# Shaping an antibody against a Cytophagales transposase

The target is a transposase from Cytophagales: MLSMLEYIKTILQKVSFDKNLFDKELAKAIKMLIPKEVKQLKRWCYVQFGKMYRAVLNRRFARVRFT

The starting antibody Fv, with heavy (HC) and light (LC) chains each numbered sequentially: VH: EVQLVESGGGLVQPGGSLRLSCAASGFTFSKYVMNWVRQAPGKGLEWVGEIKNKASSYTTHYAESVKGRFTISRDDSKNSLYLQMNSLKTEDTAVYYCARGYPVGAPIKNPDERKQPWGQGTTVTVSS VL: DIVMTQTPLSLSVTPGQPASISCKSSQSLQLLSGYTLLNWVLQKPGQSPQRLIYEVSNRDSGVPDRFSGSGSGTDFTLKISRVEAEDVGVYYCMQDLFGITFGQGTKLEIK

Predicted starting complex, target first:
């Protein structure tokens, strides 16, 4: 049984070969998750993809409120 | 050239154990999720399980039919994938294939990185 | 678990004629972006399986253009426009959204 967060991580890995697919799936994932999960996703994404997709991550997480 | 070579198959009695190996070459092994797939004689393909890469904390996932009995591991320094099979049953008799899964953590640079090649298989026979 | 159901399970085709194989999944394989985790695999007699089609309709390199895939959501089709002798084997649809699940296989024979 995968949590929604673990499901999203799996999907982002599977689409990580294509910047545009990754960007689209990340945008949708942020909308599907509760704030606590979005914070966890943000940390994980920067560890996994921070060198490769930094601009995408910066743009997608810039407007996220955690409170 | 991408190559996957399975070994360690053989004849074993029910209740026994066996360890399969898969030697990988021609690609960056540590970038990929890896899979075991089996095919019973005269039957279709059945997924056994996966092991993700280091970036995904080597997480494993198994088919229900083997959960609790089989363990997948990998050694990235040796470019090797393993399948430990315990409490073997006659229905575990099959050809076991090693298969490359999807890459993680970098955009692919050429179409070959997206391919999912299979090894030639190694035969496991569980029989009294 | 995602169940993959293929029809037909056996297909006998006159050389040069078309062939069509249907695959249905028990749940949608389509992500919100439209990216769909459906593949087709061929196992020729005496050989290891090999992927033919990924992401519904994309041929792997070296796959002849007489093979085409289509479909969306839960319903998918593999077509061979003109069957040749080298096309004999067992065709599997495969999902890789949650683990991996194969269809039962469709054995293609030359009549």
């Amino acid at each position: 049984m995968l949590s929604m967060l673990e499901y999203i991580k799996t999907i982002l890995q599977k689409v990580s070969f294509d910047k545009n697919l990754f960007d689209k799936e990340l945008a949708k994932a942020i909308k599907m998750l509760i704030p606590k999960e979005v914070k966890q996703l943000k940390r994980w994404c920067y560890v996994q993809f921070g060198k490769m997709y930094r601009a995408v991550l910066n743009r997608r997480f810039a407007r996220v409120r955690f409170t | 050239e991408v190559q996957l070579v399975e070994s360690g198959g053989g004849l074993v009695q029910p209740g026994g154990s066996l360890r399969l190996s898969c030697a990988a070459s021609g690609f960056t092994f540590s970038k990929y999720v890896m899979n075991w797939v089996r095919q019973a004689p005269g039957k279709g393909l059945e997924w056994v399980g996966e092991i993700k890469n280091k970036a995904s904390s080597y997480t494993t996932h198994y088919a229900e039919s083997v959960k609790g009995r089989f363990t997948i591991s990998r050694d990235d320094s040796k470019n090797s994938l393993y399948l430990q099979m315990n409490s073997l049953k006659t229905e575990d008799t099959a050809v076991y294939y090693c298969a490359r899964g999807y890459p993680v953590g970098a955009p692919i640079k050429n179409p070959d990185e997206r391919k999912q090649p299979w090894g030639q298989g190694t035969t496991v026979t569980v029989s009294s | 678990d995602i169940v993959m159901t293929q029809t037909p399970l056996s297909l006998s085709v006159t050389p040069g004629q078309p062939a069509s194989i249907s695959c249905k999944s028990s749940q949608s394989l389509q992500l919100l972006s439209g990216y769909t985790l459906l593949n087709w695999v061929l196992q020729k007699p005496g050989q290891s399986p090999q992927r033919l089609i990924y992401e519904v309709s994309n041929r792997d390199s070296g796959v002849p253009d007489r093979f085409s895939g289509s479909g969306s959501g839960t319903d998918f089709t593999l077509k061979i426009s003109r069957v040749e002798a080298e096309d004999v084997g067992v065709y599997y649809c495969m999902q890789d959204l949650f683990g991996i699940t194969f269809g039962q296989g469709t054995k293609l024979e030359i009549k």

All structures and outcomes here are computed predictions, with nothing measured in a lab.

## The heavy-chain loops around target Gln13

Q: Which better describes the HC Ser56→Asn mutant: a stronger predicted binder than the starting design, or a weaker one?

A: Neither; it is predicted to bind about equally. In CDR-H2, serine hydrogen-bonds to target Gln13. The longer asparagine keeps that bond and adds one to target Trp44, to no evident benefit. The starting design remains the running best.

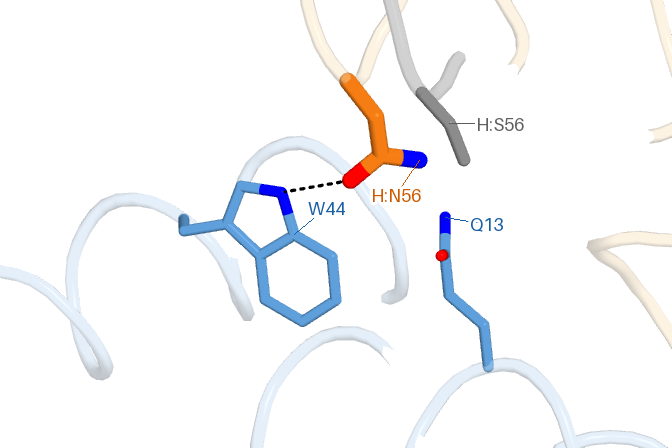
HC Ser56→Asn beside target Gln13 and Trp44, with the old side chain gray, the new one orange and target residues blue. In every panel, a dashed line is a polar contact in that particular model; some don't hold up in repeat predictions, and the text doesn't count them.

Q: If HC Tyr102→Lys were the only difference from the running best, would predicted binding remain the same?

A: Yes, roughly. This CDR-H3 tyrosine rests against target Gln13 and Lys14. Lysine lies against target Phe17 instead, while HC Arg114 loses its contact with that ring. The gains and losses may cancel, and the change is not kept.

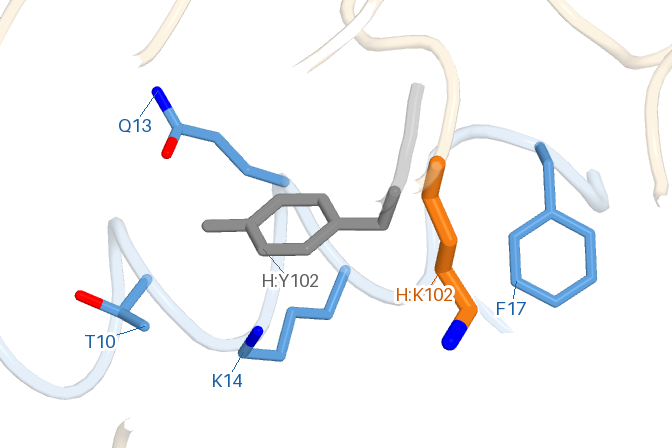
HC Tyr102→Lys with target Gln13, Lys14 and Phe17.

Q: Is it fair to say that the HC Ser56→Thr mutant outperforms the running best?

A: Yes, it is predicted to bind better, and it becomes the running best. Threonine trades the hydrogen bond to target Gln13 for packing against it. Elsewhere, HC Gly105 and HC Ile108 gain backbone hydrogen bonds to target Ser16 and Phe17 respectively, and LC Leu32 reaches target Ala29. HC Tyr102 lets go of target Gln13, and HC Arg114 of target Phe17. Since asparagine's extra bond did not help, threonine's methyl group may work by subtly reseating the antibody.

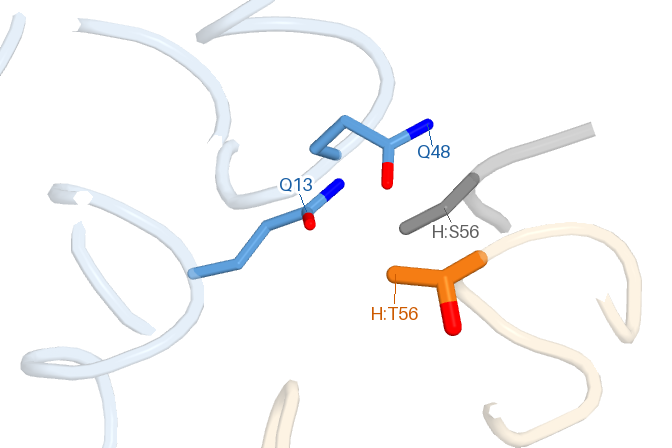
HC Ser56→Thr with target Gln13 and Gln48.

## CDR-L1 and the two CDR3 loops

Q: What happens to affinity when LC Ser33→Pro is introduced?

A: Predicted affinity falls steeply, and serine stays. This CDR-L1 serine sits against target Lys24 and Glu25, hydrogen-bonding to the glutamate through both backbone and side chain. The mutant cannot be placed reliably on the target. Proline has neither a hydroxyl nor a backbone NH, so it probably forfeits both bonds.

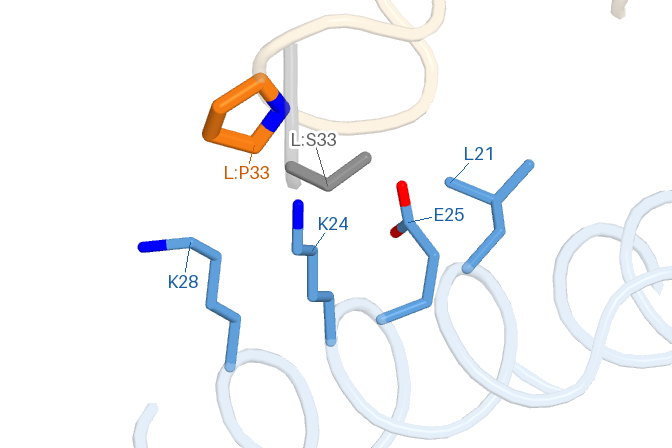
LC Ser33→Pro overlaid on the earlier design's pose, with target Lys24 and Glu25.

Q: How does binding shift, if at all, with HC Val104→His/HC Pro107→Val/LC Asp96→Trp?

A: Modelled binding shifts upward, and all three changes are carried forward. In CDR-H3, histidine keeps the old valine's contact with target Gln13, while HC Val107 meets target Tyr53 where proline met target Met52. In CDR-L3, tryptophan retains the backbone hydrogen bond to target Lys14 and adds packing against it. A broad ring can suit lysine's long hydrocarbon stem, but no single change can be given the credit.

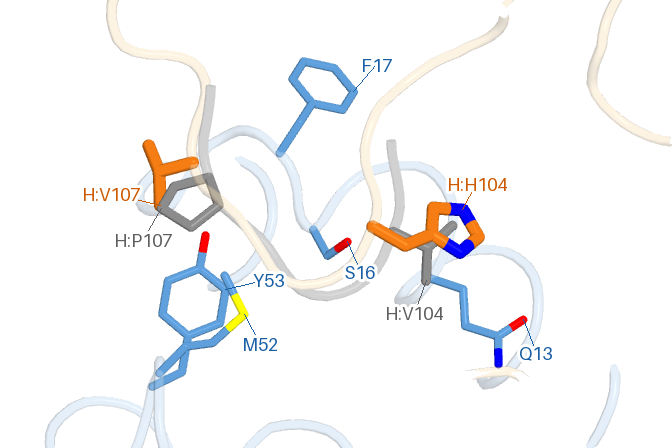
HC Val104→His/HC Pro107→Val with target Gln13, Met52 and Tyr53.

Q: Is binding lower or higher after HC Tyr102→Ser/HC Gly105→Met/LC Leu31→Tyr?

A: Much lower in the prediction, so the mutant is dropped. Beforehand, HC Tyr102 has no consistent contact, HC Gly105 grazes target Ser16 and Met52, and LC Leu31 in CDR-L1 nestles against target Ile11 and Glu25. Afterwards, no dependable bound structure emerges. Extra bulk in place of glycine or leucine could crowd the interface, though the three effects cannot be separated.

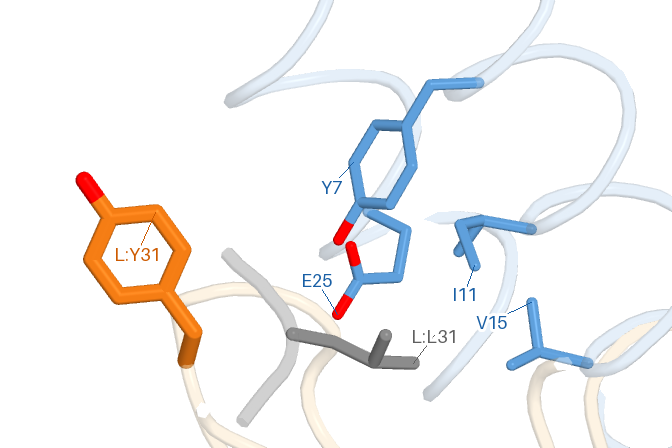
LC Leu31→Tyr overlaid on the earlier design's pose, with target Ile11 and Glu25.

Q: Which better describes the LC Leu31→Lys mutant: a stronger binder than the running best, or a weaker one?

A: A far weaker predicted binder, so leucine stays. Lysine could in principle pair with target Glu25, but the complex becomes too uncertain to read. Leucine also covers the nonpolar target Ile11, and burying a charge there is probably costly.

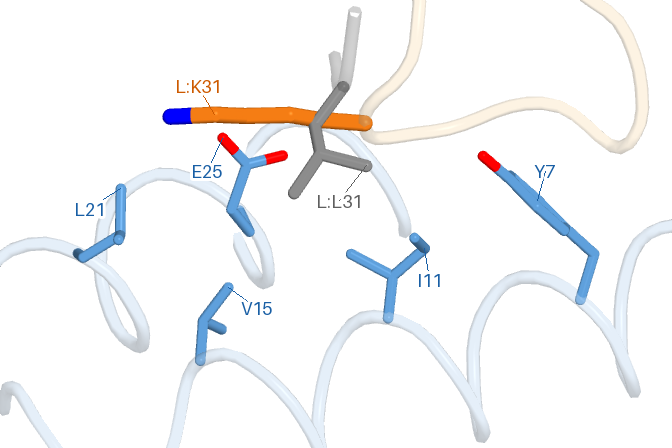
LC Leu31→Lys with target Ile11, Val15, Leu21 and Glu25.

## CDR-H2 and CDR-L1

Q: If HC Lys52→Arg/HC Thr56→Asn/LC Gln30→Leu were the only differences from the running best, would binding remain the same?

A: No, it is expected to decrease, and none is kept. HC Lys52 only brushes target Gln13; arginine hydrogen-bonds to it but brings a positive charge close to target Lys14. HC Asn56 replaces threonine's packing against target Gln13 with a hydrogen bond. LC position 30 skims target Tyr7 either way. Charge repulsion, the loss of threonine or both may outweigh the new bonds.

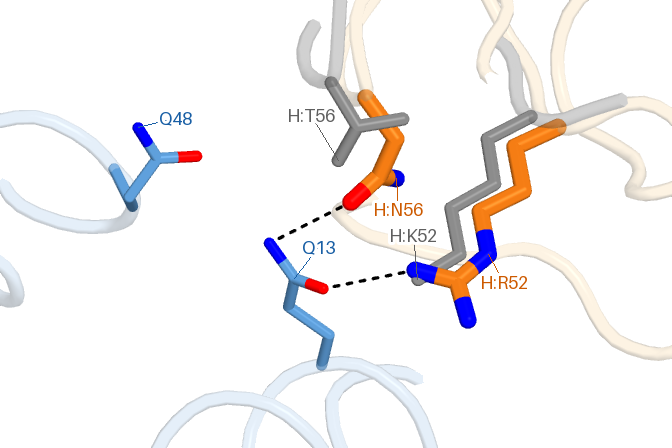
HC Lys52→Arg/HC Thr56→Asn with target Gln13 and Gln48.

Q: Is it fair to say that the LC Leu31→Gln mutant outperforms the running best?

A: No, it is predicted to bind far worse and is set aside. Leucine's contacts with target Ile11 and Glu25 give way to an uncertain placement. Glutamine is uncharged and close to leucine in size, which suggests that this site needs a nonpolar group of the proper shape.

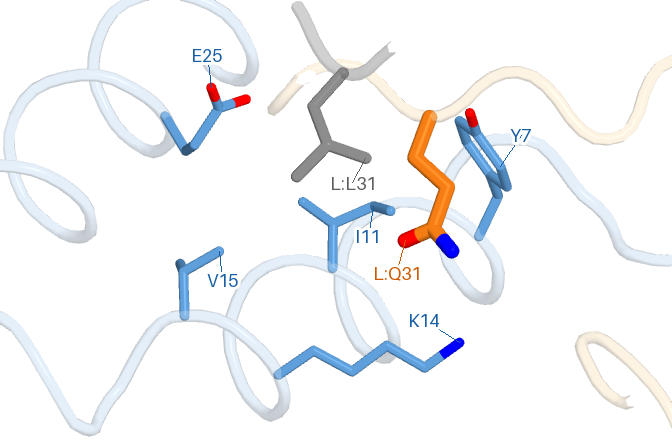
LC Leu31→Gln with target Tyr7, Ile11 and Glu25.

Q: What happens to affinity when HC Ala55→Thr/LC Leu31→Asn/LC Leu32→Tyr is introduced?

A: Computed affinity falls sharply, and the running best stands. HC Ala55 has only a glancing contact with target Gln48. LC Leu32 lies against target Lys28, Ala29 and Met32, with a backbone hydrogen bond to target Glu25. The mutant gives no trustworthy contacts to compare. Placing polar LC Asn31 beside target Ile11 could explain the drop, so this says little about the other two changes.

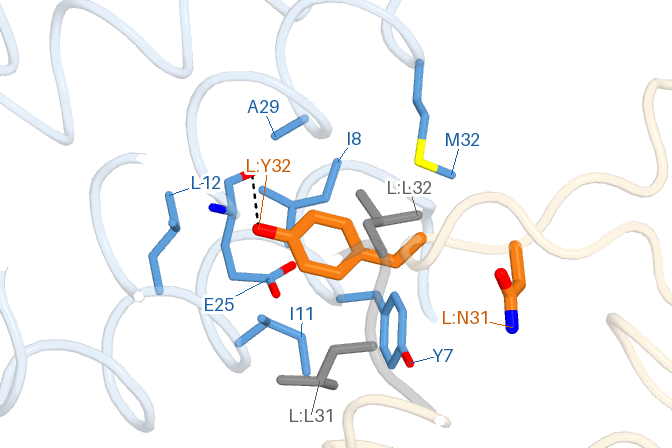
LC Leu31→Asn/LC Leu32→Tyr with target Ile11, Glu25, Ala29 and Met32.

## The binder around target Glu25 and Phe17

Q: How does binding shift, if at all, with LC Ser33→Arg?

A: Predicted binding shifts far downward, and serine is retained. Arginine's charge complements target Glu25, yet no convincing binding arrangement appears. Taken with the proline result, this suggests that the position needs a small residue able to hydrogen-bond to the glutamate at close range through both backbone and side chain.

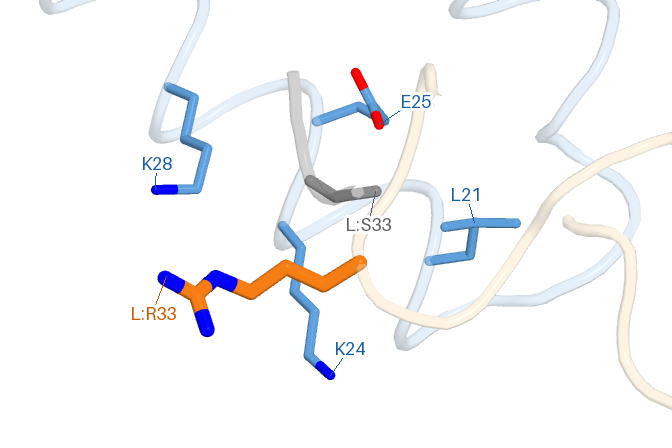
LC Ser33→Arg overlaid on the earlier design's pose, with target Lys24, Glu25 and Lys28.

Q: Is binding lower or higher after HC Ala55→Ser/HC Ile108→Met/LC Leu32→Phe?

A: Higher in the prediction, and this mutant becomes the running best. HC Ser55 grazes target Gln48 as alanine did. HC Met108 preserves isoleucine's packing and backbone-to-backbone hydrogen bond with target Phe17. LC Phe32 keeps leucine's contacts with target Glu25, Lys28, Ala29 and Met32, and also reaches target Tyr7 and Ile8. The larger ring spanning two helical stretches is a plausible source of the gain, although that change is not tested alone.

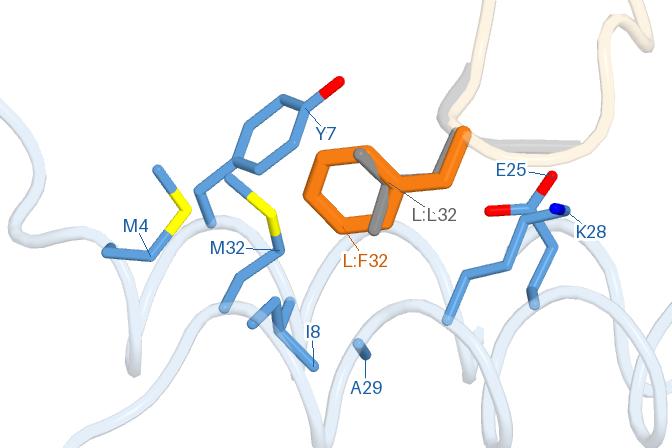
LC Leu32→Phe with target Tyr7, Ile8, Lys28, Ala29 and Met32.

Q: Which better describes the HC Tyr102→Phe/LC Phe32→Gln/LC Ser33→Arg mutant: a stronger binder than the running best, or a weaker one?

A: A much weaker predicted binder, which is discarded. In the running best, HC Tyr102 now leans on target Phe17, LC Phe32 covers its largely nonpolar patch and LC Ser33 bonds to target Glu25. Where their replacements sit is unresolved. The arginine caused a large drop by itself, so any cost of losing tyrosine's hydroxyl or the LC Phe32 ring is masked.

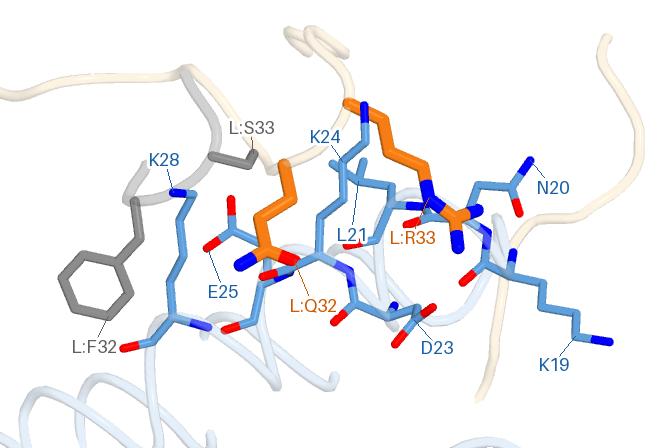
LC Phe32→Gln/LC Ser33→Arg overlaid on the earlier design's pose, with target Lys24, Glu25 and Lys28.

## The binder around target Tyr7, Asp18 and Leu21

Q: If LC Leu97→Trp were the only difference from the running best, would binding remain the same?

A: No, it is predicted to decrease greatly, so leucine stays. This CDR-L3 leucine lightly contacts target Tyr7, Ile11 and Lys14. Tryptophan presses against them all and adds a backbone hydrogen bond to the lysine. Meanwhile, LC Phe32 gains target Ile11 and LC Phe98 loses target Tyr7. The bulky ring may displace its neighbor, but the contacts do not readily explain so large a drop.

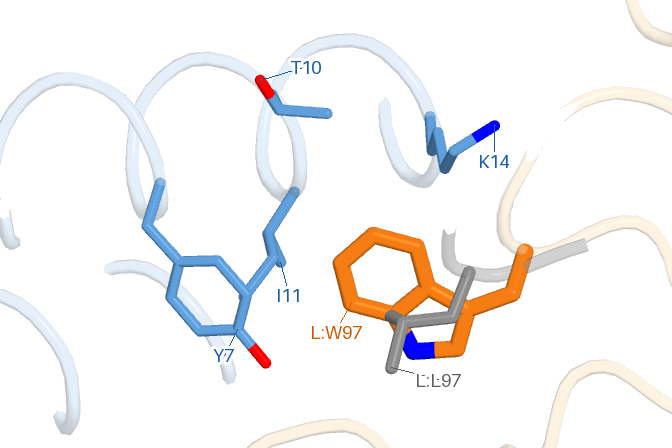
LC Leu97→Trp with target Tyr7, Ile11 and Lys14.

Q: Is it fair to say that the HC Arg114→Tyr/LC Leu31→Pro/LC Tyr35→Phe mutant outperforms the running best?

A: No, its modelled binding is far poorer, and it is not kept. Beforehand, HC Arg114 in CDR-H3 forms a salt bridge with target Asp18, LC Leu31 meets target Ile11 and Glu25, and LC Tyr35 rests on target Leu21. The mutant has no reliable placement. Tyrosine cannot supply the salt bridge, proline may distort CDR-L1, and phenylalanine lacks a hydroxyl; any of these could contribute.

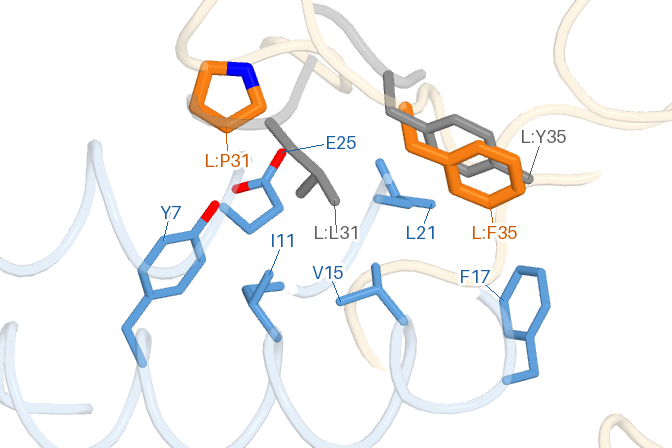
LC Leu31→Pro/LC Tyr35→Phe overlaid on the earlier design's pose, with target Ile11, Leu21 and Glu25.

## The whole interface

The best design overall carries HC Ala55→Ser/Ser56→Thr/Val104→His/Pro107→Val/Ile108→Met and LC Leu32→Phe/Asp96→Trp. It is predicted to bind far better than the start, with moderate confidence in its modelled interface.

Its sequence: VH: EVQLVESGGGLVQPGGSLRLSCAASGFTFSKYVMNWVRQAPGKGLEWVGEIKNKSTSYTTHYAESVKGRFTISRDDSKNSLYLQMNSLKTEDTAVYYCARGYPHGAVMKNPDERKQPWGQGTTVTVSS VL: DIVMTQTPLSLSVTPGQPASISCKSSQSLQLFSGYTLLNWVLQKPGQSPQRLIYEVSNRDSGVPDRFSGSGSGTDFTLKISRVEAEDVGVYYCMQWLFGITFGQGTKLEIK

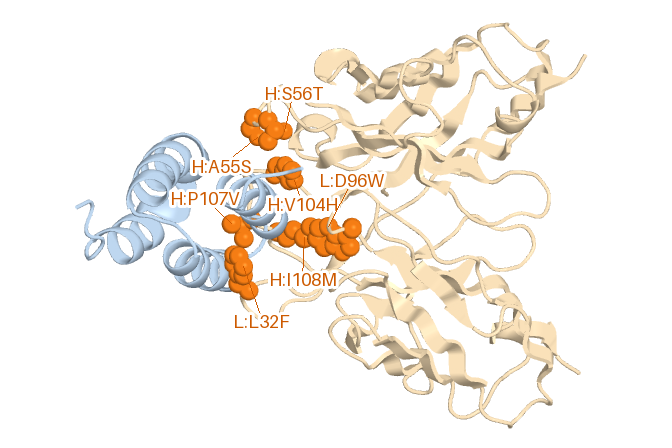
The final complex, with the target pale blue, the binder pale orange and side chains that differ from the start as orange spheres.

In CDR-L1, the predictions favor nonpolar leucine at LC 31 against target Ile11 and small, hydrogen-bonding serine at LC 33 against target Glu25. In CDR-H2, they prefer threonine at HC 56, packed against target Gln13, over serine or asparagine.

Grouped changes give more tentative support to aromatic rings at LC 32 and LC 96, histidine at HC 104, valine at HC 107 and a hydrophobic residue at HC 108 beside target Phe17. Rings at HC 102, LC 35 and LC 98 and the HC Arg114 salt bridge complete the modelled interface, though none is shown to be essential.

The predictions disfavor polar or charged residues at LC 31, proline or arginine at LC 33, and tryptophan at LC 97. On this target, a close fit appears to count for more than an extra hydrogen bond or a nearby opposite charge.